The target is an archaeal glycosyltransferase subfamily 4-like N-terminal domain-containing protein.

Target sequence: MPEAERPLLGVLPSASVARIGVICDREFLTPFDQRVWKEARTLADAGYDVEILTPHTHSEVQEVDGLTVRCVSTAGPPGATALRLLRLALRGHYDAYHCHELDPLLYALLLRPLTGKPVVWDCHEYMVPMKRELQGPLAAQLTALAIEVAAPRASAIVTVDNRLGRRLAKYGRILVLPNYPRLANFPSVSSSRPDGPPVMLYVGSLTERRGILVMLEALRLLRKSFDVRLMIAGGFYDDILEQKCRAFDREHDLQVEWLGWVDHRELAGVVSQASLGLSLLQPTERYLKGLPTKIFEYLIMGLPVLSARGPLLDRLIALSAAGQSIDSTNPATVAASMRELLSRDDLATMASKGQHIARKLFTWDARQGKLPELYARLLQSS

Starting minibinder sequence: MRNMYNGDLEVFKDLLLEQIKNPEAKRRAEREMRRIQREAEREGTEEAFERAERRVERVYRRYRR

Predicted starting complex, target first:
């Protein structure tokens, strides 16, 4: 309509809602990508019109908890999926693009001469070493070149930890927003420990770096004089390591309860039986300098933690009354600490105090606000 | 301008602030800690963040009473 038909000031229609196109490099739905989802949910809750554009088995539009998910088929020759995503991104008339990983960044930048819109690169992993391993050195060199060209052109960069943030800092503005737990995924659990031996819990993937070998040796030492159970909710990706661990369990009759992968809905029942969460990361040449989100997950669920040592982590554990941090490389030290913590009369009080602090401060819900703040700055008009 | 927001540093800052009971002391501590945080974010190096962690804790110790 011509401008002559616009309403008078004070009766103008509400301003249009800014639209954000979230572009995925791989299937968002299967398996469901929690990082993509919680960022999209954060932006939608802040008032943006958020749509997720993703590869999928066939082209369709779905609605997931009130958000539009536009799927493009992965069928056809190489590049067909990319063309479908490009077409969808252009036709959506978005006010900004949130690009998960390199390929979506390249798509949004290719379109930017036509769109003129801000492009945010969300870098989950630095892909060059993996490309070299899986596809060879030429693919790695091409990927590195693409990053050198594309990353400085991003309006902002979002990533998952300080190591990636430092690697990417030369390219522009960096928001390091770790994968803090969402409260919706981690309901509060009251302990309902049965009469019997106390239970220690480990949740997650099992590797030497995450301390499975030290954990089992500590359990062996501890069970010589202290009745205790260990439940493990998770699994191995390394078959040789798994065979070694299971053989060790059998050889020493540790009676480890290997639960396999447990989804968040079932996790509450497992956690309710436990008295102590384990996070026994093994140090590398790169010291343990950050805050592992596993610690926050245990605390949010009401478990005190026996944790690996780290400069920031030691202070967090102490100030939160959340458990204990120790030299995680020494099985005897680990076993002694397991015994000490499990023998405490005030362990439930410690768990409750740590849980209260963690649910207030160590959640995606408490930390997500930086993401809408970023978008407010990118989308402001002068 | 180099900007690197460090989520771990902010978590630590907020945990320290939670320990300060006096509301006036808490406001003064928060103001100083945010300044330290912004300085580290502009520099954006691991060493800058490590220094910021120590500086933020020194501010906490001064105001925790």
């Amino acid at each position: 309509m011509p401008e002559a038909e616009r309403p008078l000031l004070g009766v103008l229609p509400s301003a249009s809602v800014a639209r954000i196109g979230v572009i995925c490099d791989r299937e968002f739905l299967t398996p469901f990508d929690q990082r993509v989802w919680k960022e999209a949910r954060t932006l939608a809750d802040a008032g943006y019109d958020v749509e997720i554009l993703t590869p999928h088995t066939h082209s369709e539009v779905q609605e997931v908890d009130g958000l539009t998910v536009r799927c493009v088929s992965t069928a056809g020759p190489p590049g067909a999926t990319a063309l479908r995503l490009l077409r969808l991104a252009l036709r959506g008339h978005y006010d900004a693009y949130h690009c998960h990983e390199l390929d979506p960044l390249l798509y949004a930048l290719l379109l930017r001469p036509l769109t003129g819109k801000p492009v945010v690169w969300d870098c989950h992993e630095y892909m060059v070493p993996m490309k070299r391993e899986l596809q060879g050195p030429l693919a790695a060199q091409l990927t590195a070149l693409a990053i050198e060209v594309a990353a400085p052109r991003a309006s902002a960069i979002v990533t998952v930890d300080n190591r990636l943030g430092r690697r990417l800092a030369k390219y522009g503005r960096i928001l390091v927003l770790p994968n803090y737990p969402r409260l919706a995924n981690f309901p509060s659990v009251s302990s309902s420990r049965p009469d019997g031996p106390p239970v220690m819990l480990y949740v997650g993937s099992l590797t030497e770096r995450r301390g499975i070998l030290v954990m089992l040796e500590a359990l062996r030492l501890l069970r010589k004089s202290f009745d205790v159970r260990l439940m493990i909710a998770g699994g191995f990706y390394d078959d040789i390591l798994e065979q070694k661990c299971r053989a060790f369990d059998r050889e020493h009759d540790l009676q480890v309860e290997w639960l396999g992968w447990v989804d968040h809905r079932e996790l509450a029942g497992v956690v309710s039986q436990a008295s102590l969460g384990l996070s026994l990361l093994q140090p590398t040449e790169r010291y343990l300098k950050g805050l592992p989100t596993k610690i926050f997950e245990y605390l949010i669920m009401g478990l005190p933690v026996l944790s690996a040592r780290g400069p920031l982590l030691d202070r967090l554990i102490a100030l939160s009354a959340a458990g204990q941090s120790i030299d995680s490389t020494n099985p005897a030290t680990v076993a002694a600490s397991m015994r000490e913590l499990l023998s405490r009369d005030d362990l439930a009080t410690m768990a409750s105090k740590g849980q209260h602090i963690a649910r207030k401060l160590f959640t995606w819900d408490a930390r997500q606000g930086k993401l809408p703040e970023l978008y407010a700055r990118l989308l402001q008009s002068s | 301008m180099r900007n690197m927001y460090n989520g771990d540093l902010e978590v630590f800052k907020d945990l320290l602030l939670e320990q300060i009971k006096n509301p006036e002391a808490k406001r003064r501590a928060e103001r100083e800690m945010r300044r330290i945080q912004r300085e580290a974010e502009r520099e954006g190096t691991e060493e800058a963040f490590e220094r910021a962690e120590r500086r933020v804790e020194r501010v906490y110790r001064r105001y925790r009473r």

All structures and outcomes here are computed predictions, untested by experiment.

## Variant 1: E46Q

Glu46, in the binder's third helix, forms salt bridges with target Arg166 and Lys289. What does the neutral replacement E46Q do?

Prediction: It is expected to reduce affinity and is not kept. Gln46 still touches Arg166, but both salt bridges disappear, suggesting that this basic patch prefers a negative charge.

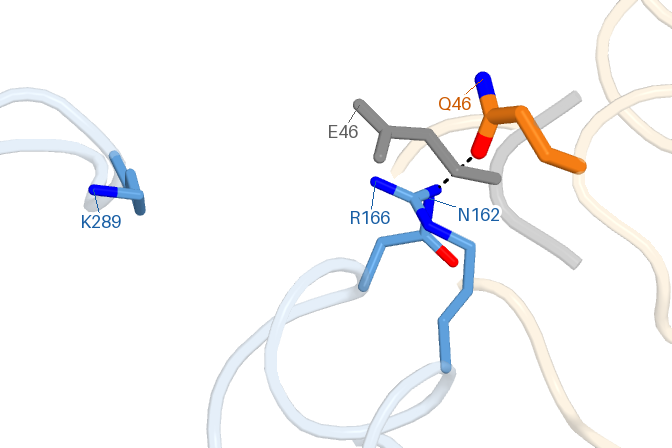
E46Q, with the old side chain in gray, the new in orange, and target Asn162, Arg166 and Lys289 in blue. Here and below, any dashes link polar atoms that lie close in one sampled model; only those that persist from model to model count as bonds in the text.

## Variant 2: Y5E, V11P, D14E

Binder Tyr5 pairs its backbone with target strand residues Ile174 and Val176, Val11 nestles against target Tyr180, Leu291, Phe362 and Arg367, and Asp14 forms a salt bridge with that arginine. How do Y5E, V11P and D14E fare?

Prediction: The modelled interaction gets much weaker, and the binder cannot be placed reliably. Proline may disrupt the first helix, though its effect is not isolated.

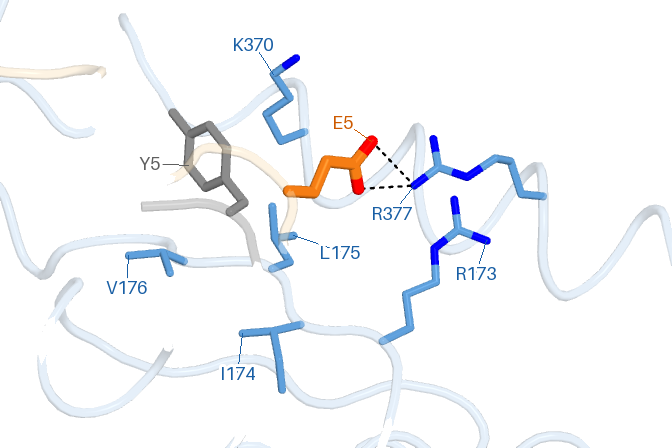
Y5E beside target Ile174, Leu175, Val176 and Lys370.

## Variant 3: Y5M, L16Y, T45Q

Binder Tyr5 also rests against target Leu175 and Lys370, Leu16 touches target Leu319, and Thr45 has no lasting partner on the target. What follows from Y5M, L16Y and T45Q?

Prediction: Predicted affinity is far lower. No dependable binding arrangement emerges, so the contacts cannot explain the loss.

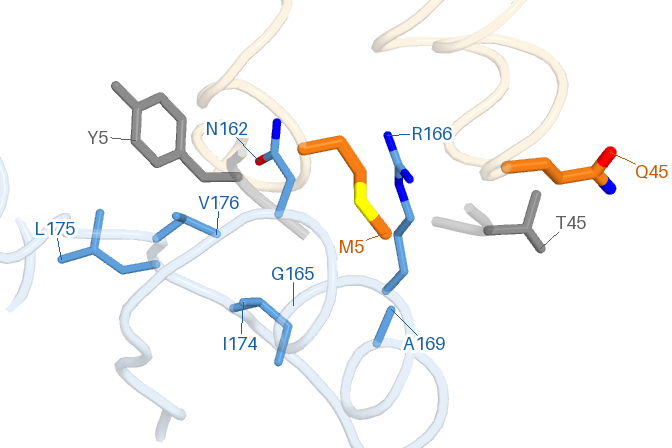
Y5M and T45Q, with target Arg166, Ile174 and Leu175.

## Variant 4: D8Q, V11P, F12P

In the binder's first helix, Asp8 hydrogen-bonds to the backbone of target Leu291, Val11 meets target Tyr180 and Phe362, and Phe12 lies against target Leu312 and Arg315. What happens with D8Q, V11P and F12P?

Prediction: The modelled interface deteriorates sharply. The binder shifts, bringing Gln8 to target Asn162 and Val176, Pro11 to Arg315 and Leu319, and Pro12 to Phe362. Consecutive prolines, lacking backbone amide hydrogens, probably distort the helix.

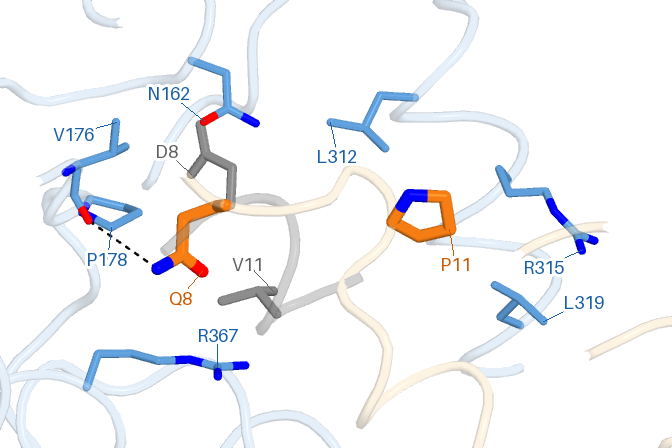
D8Q and V11P near target Asn162, Val176 and Arg315, with the old binder overlaid on the new pose.

## Variant 5: M4Y

Met4, in the binder's opening loop, lies across target Gly165, Arg166, Ile174 and Val176. How does M4Y compare with the starting design?

Prediction: It is expected to enhance affinity and becomes the best design so far. Tyr4 covers similar ground, reaches target Ala169, and hydrogen-bonds to Asn162 and the backbone of Arg166. A ring tipped with a hydroxyl seems to suit this nonpolar patch with polar edges.

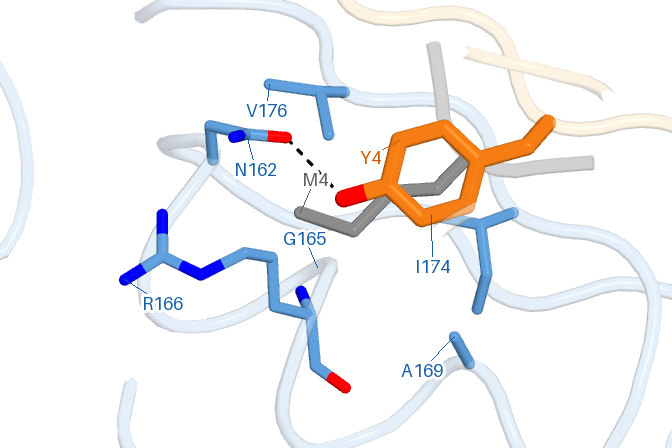
M4Y among target Asn162, Arg166, Ala169 and Ile174.

## Variant 6: V11M, F12I, E18R

With Tyr4 in place, binder Val11 touches target Tyr180, Phe362 and Arg367, Phe12 meets target Leu312, Arg315 and Leu319, and Glu18 forms a salt bridge with target Lys360. What do V11M, F12I and E18R bring?

Prediction: They are predicted to destabilize the complex greatly, leaving the binder's position uncertain. Arg18 may repel Lys360, although altered packing at the other two positions could also matter.

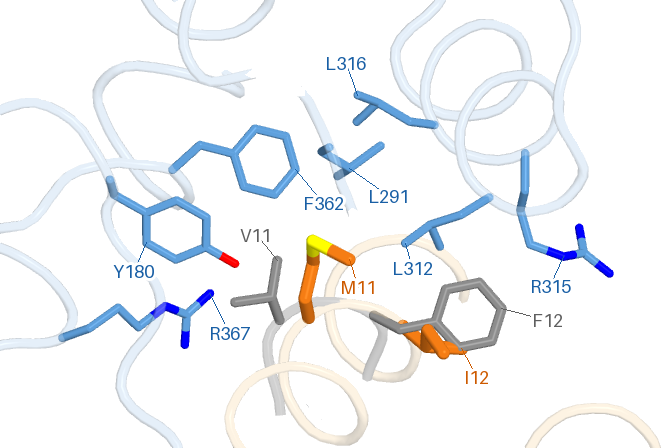
V11M and F12I, with target Tyr180, Leu312, Arg315 and Phe362.

## Variant 7: Y4K, F12I, E18Y

Binder Tyr4 hydrogen-bonds to target Asn162, Phe12 leans on the target helix bearing Arg315, and Glu18 pairs with target Lys360. What is the effect of Y4K, F12I and E18Y?

Prediction: The modelled interaction becomes far weaker. The binder moves, and Lys4 finds no stable partner. Ile12 keeps the same neighbors, while Tyr18 trades the salt bridge for wider packing and a hydrogen bond to target His356. Losing the Tyr4 ring plausibly contributes.

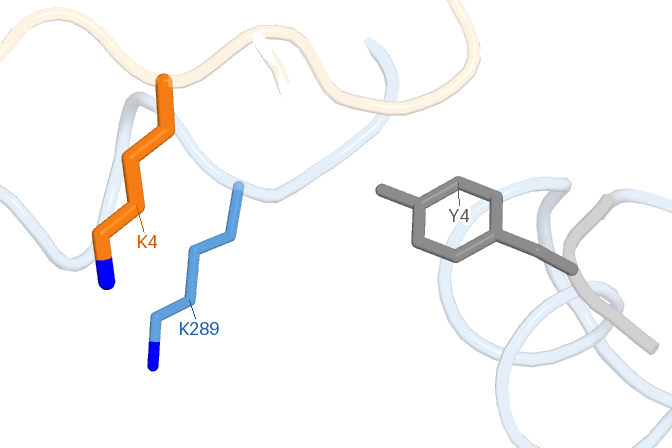
Y4K and target Lys289, with the old binder overlaid on the new pose.

## Variant 8: N3K, V11A, Q37E

Binder Asn3 touches target Arg173 and pairs backbones with Ile174, Val11 contacts target Tyr180, Phe362 and Arg367, and Gln37, in the second helix, makes no consistent target contact. How do N3K, V11A and Q37E perform?

Prediction: Predicted affinity is much lower. Lys3 retains the backbone bond and Glu37 stays unengaged, but Ala11 reaches only Phe362. Alanine may be too small for this aromatic pocket.

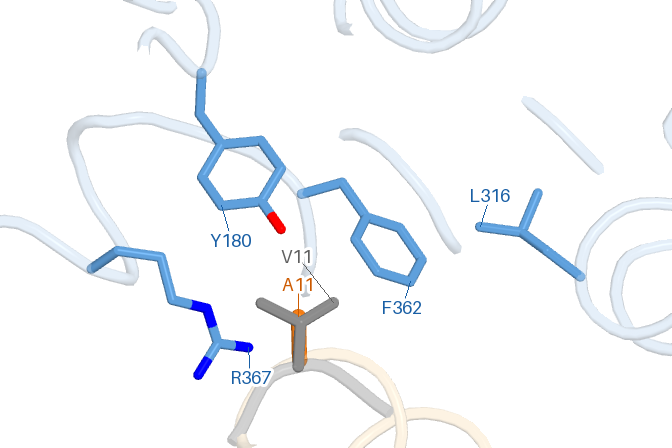
V11A facing target Tyr180, Phe362 and Arg367.

## Variant 9: L15W

Leu15, in the binder's first helix, sits among target Leu316, Leu319, Leu361 and Phe362. What does the larger ring system of L15W do here?

Prediction: The modelled interface deteriorates severely. Trp15 keeps Phe362 and reaches target Ser320 and Ile357, but loses the leucines. The rigid indole probably fits this hydrophobic site less snugly than leucine.

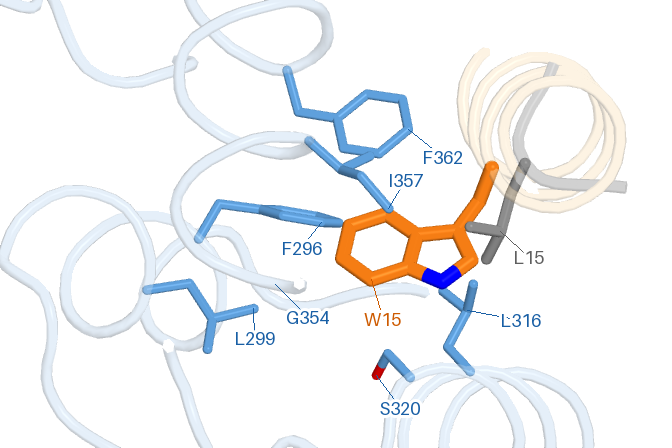
L15W among target Leu316, Ser320, Ile357 and Phe362.

## Variant 10: G7P, E10D, V11L

Binder Gly7 begins the first helix and shares a backbone hydrogen bond with target Val176. Glu10 grazes target Arg367, and Val11 meets target Tyr180, Phe362 and Arg367. What comes of G7P, E10D and V11L?

Prediction: The modelled interaction gets stronger, and all three join Tyr4 in the best design so far. Pro7 rests on target Val176 and Pro178, Asp10 forms a salt bridge and a hydrogen bond with Arg367, and Leu11 additionally reaches target Phe296.

Proline is often tolerated at the start of a helix, and leucine may fill the pocket more fully. The gains apparently outweigh lost backbone bonds to the target strand, but no single replacement can be credited.

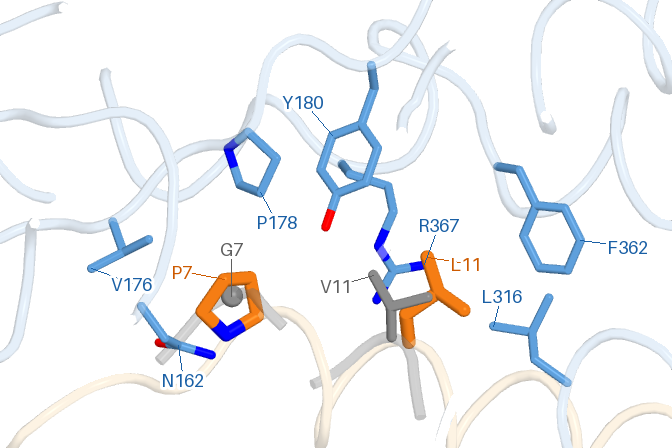
V11L and G7P, with target Val176, Pro178, Tyr180 and Phe362.

## Variant 11: Y5M, N6Y, E46D

Binder Tyr5 now touches target Leu175 and Lys370, Asn6 hydrogen-bonds to target Asn162, and Glu46 pairs with target Lys289. How does the design respond to Y5M, N6Y and E46D?

Prediction: These replacements are expected to reduce affinity substantially. The binder shifts, carrying Met5 to target Tyr180 and Phe296 and Tyr6 to Asp161 and Lys289, while Asp46 pairs with Arg166. Binder Tyr4 loses its bonds to Asn162, so displacement of the opening loop is a likely cause.

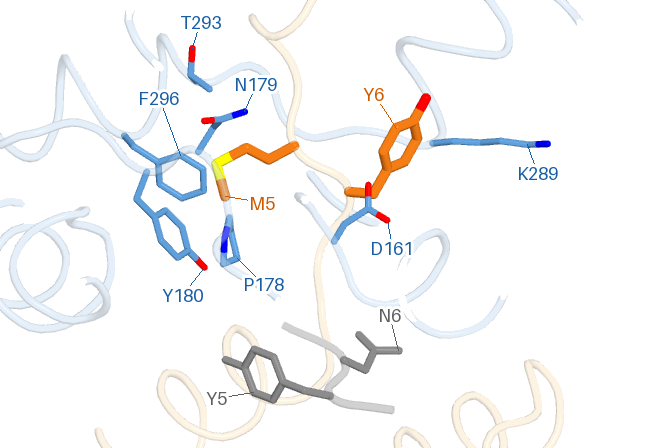
Y5M and N6Y near target Asp161, Tyr180 and Phe296, with the old binder overlaid on the new pose.

## Variant 12: Y4W, N6S, P7L

Binder Tyr4 and Asn6 both hydrogen-bond to target Asn162, and Pro7 lies against target Val176 and Pro178. Where do Y4W, N6S and P7L lead?

Prediction: They are predicted to destabilize the complex markedly. Trp4 touches Asn162 without hydrogen bonding, Ser6 only brushes it, and Leu7 bonds to it through the backbone but leaves Val176. The missing side-chain hydrogen bonds and reduced packing may both contribute.

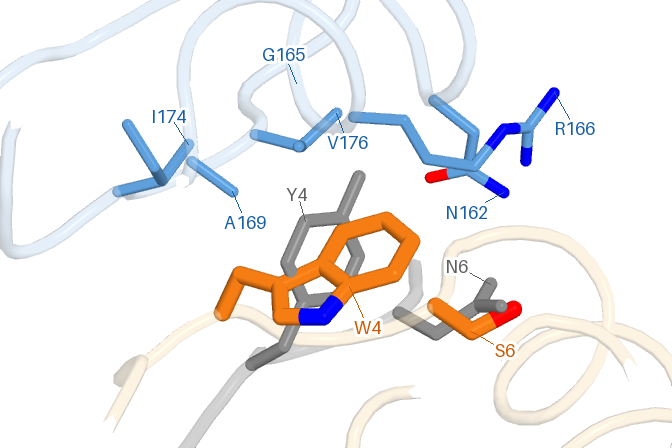
Y4W and N6S beside target Asn162, Arg166 and Ile174.

## Variant 13: R2P

Arg2, near the binder's N-terminus, contacts target loop residues Gly172 and Arg173. What difference does R2P make?

Prediction: Predicted affinity is essentially unchanged, and Arg2 stays. Pro2 hardly reaches Arg173, but binder Asn3 and Tyr5 regain backbone bonds to target Ile174, perhaps offsetting the loss.

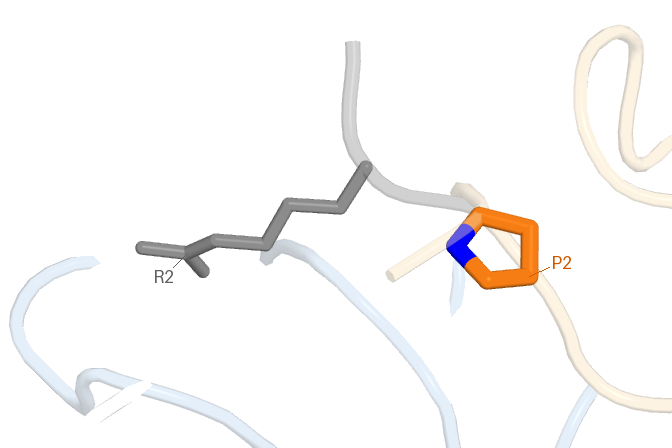
R2P, with the old binder overlaid on the new pose and no target residue close enough to draw.

## What does this target want from a binder?

The best design overall carries M4Y, G7P, E10D and V11L. Its interface is modelled with confidence, and its predicted affinity is far higher than the starting design's.

Final sequence: MRNYYNPDLDLFKDLLLEQIKNPEAKRRAEREMRRIQREAEREGTEEAFERAERRVERVYRRYRR

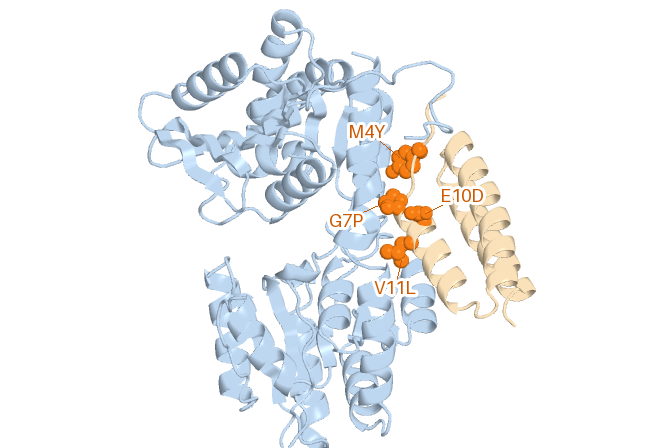
The final complex, with the target in pale blue, the binder in pale orange and side chains that differ from the start as orange spheres.

The predictions favor a hydrophobic face on the binder's first helix: Leu11 in the target's aromatic pocket, with Phe12, Leu15 and Leu16 against its leucine-rich surface. In the opening loop they favor tyrosine at position 4, which combines packing with hydrogen bonds to target Asn162. Small polar residues at binder positions 6 and 8 share that partner, and Pro7 adds nonpolar contact.

Acidic binder residues border this core: Asp10 and Asp14 face target Arg367, Glu18 faces Lys360, Glu46 and Glu50 face Lys289, and Glu57 faces Arg315.

Single replacements argue against tryptophan at position 15 and a neutral amide at 46. Less certainly, because they come in combinations, the predictions disfavor proline at 11 or 12, alanine at 11, lysine or tryptophan at 4, and replacing Tyr5, Asn6, Phe12 or Glu18.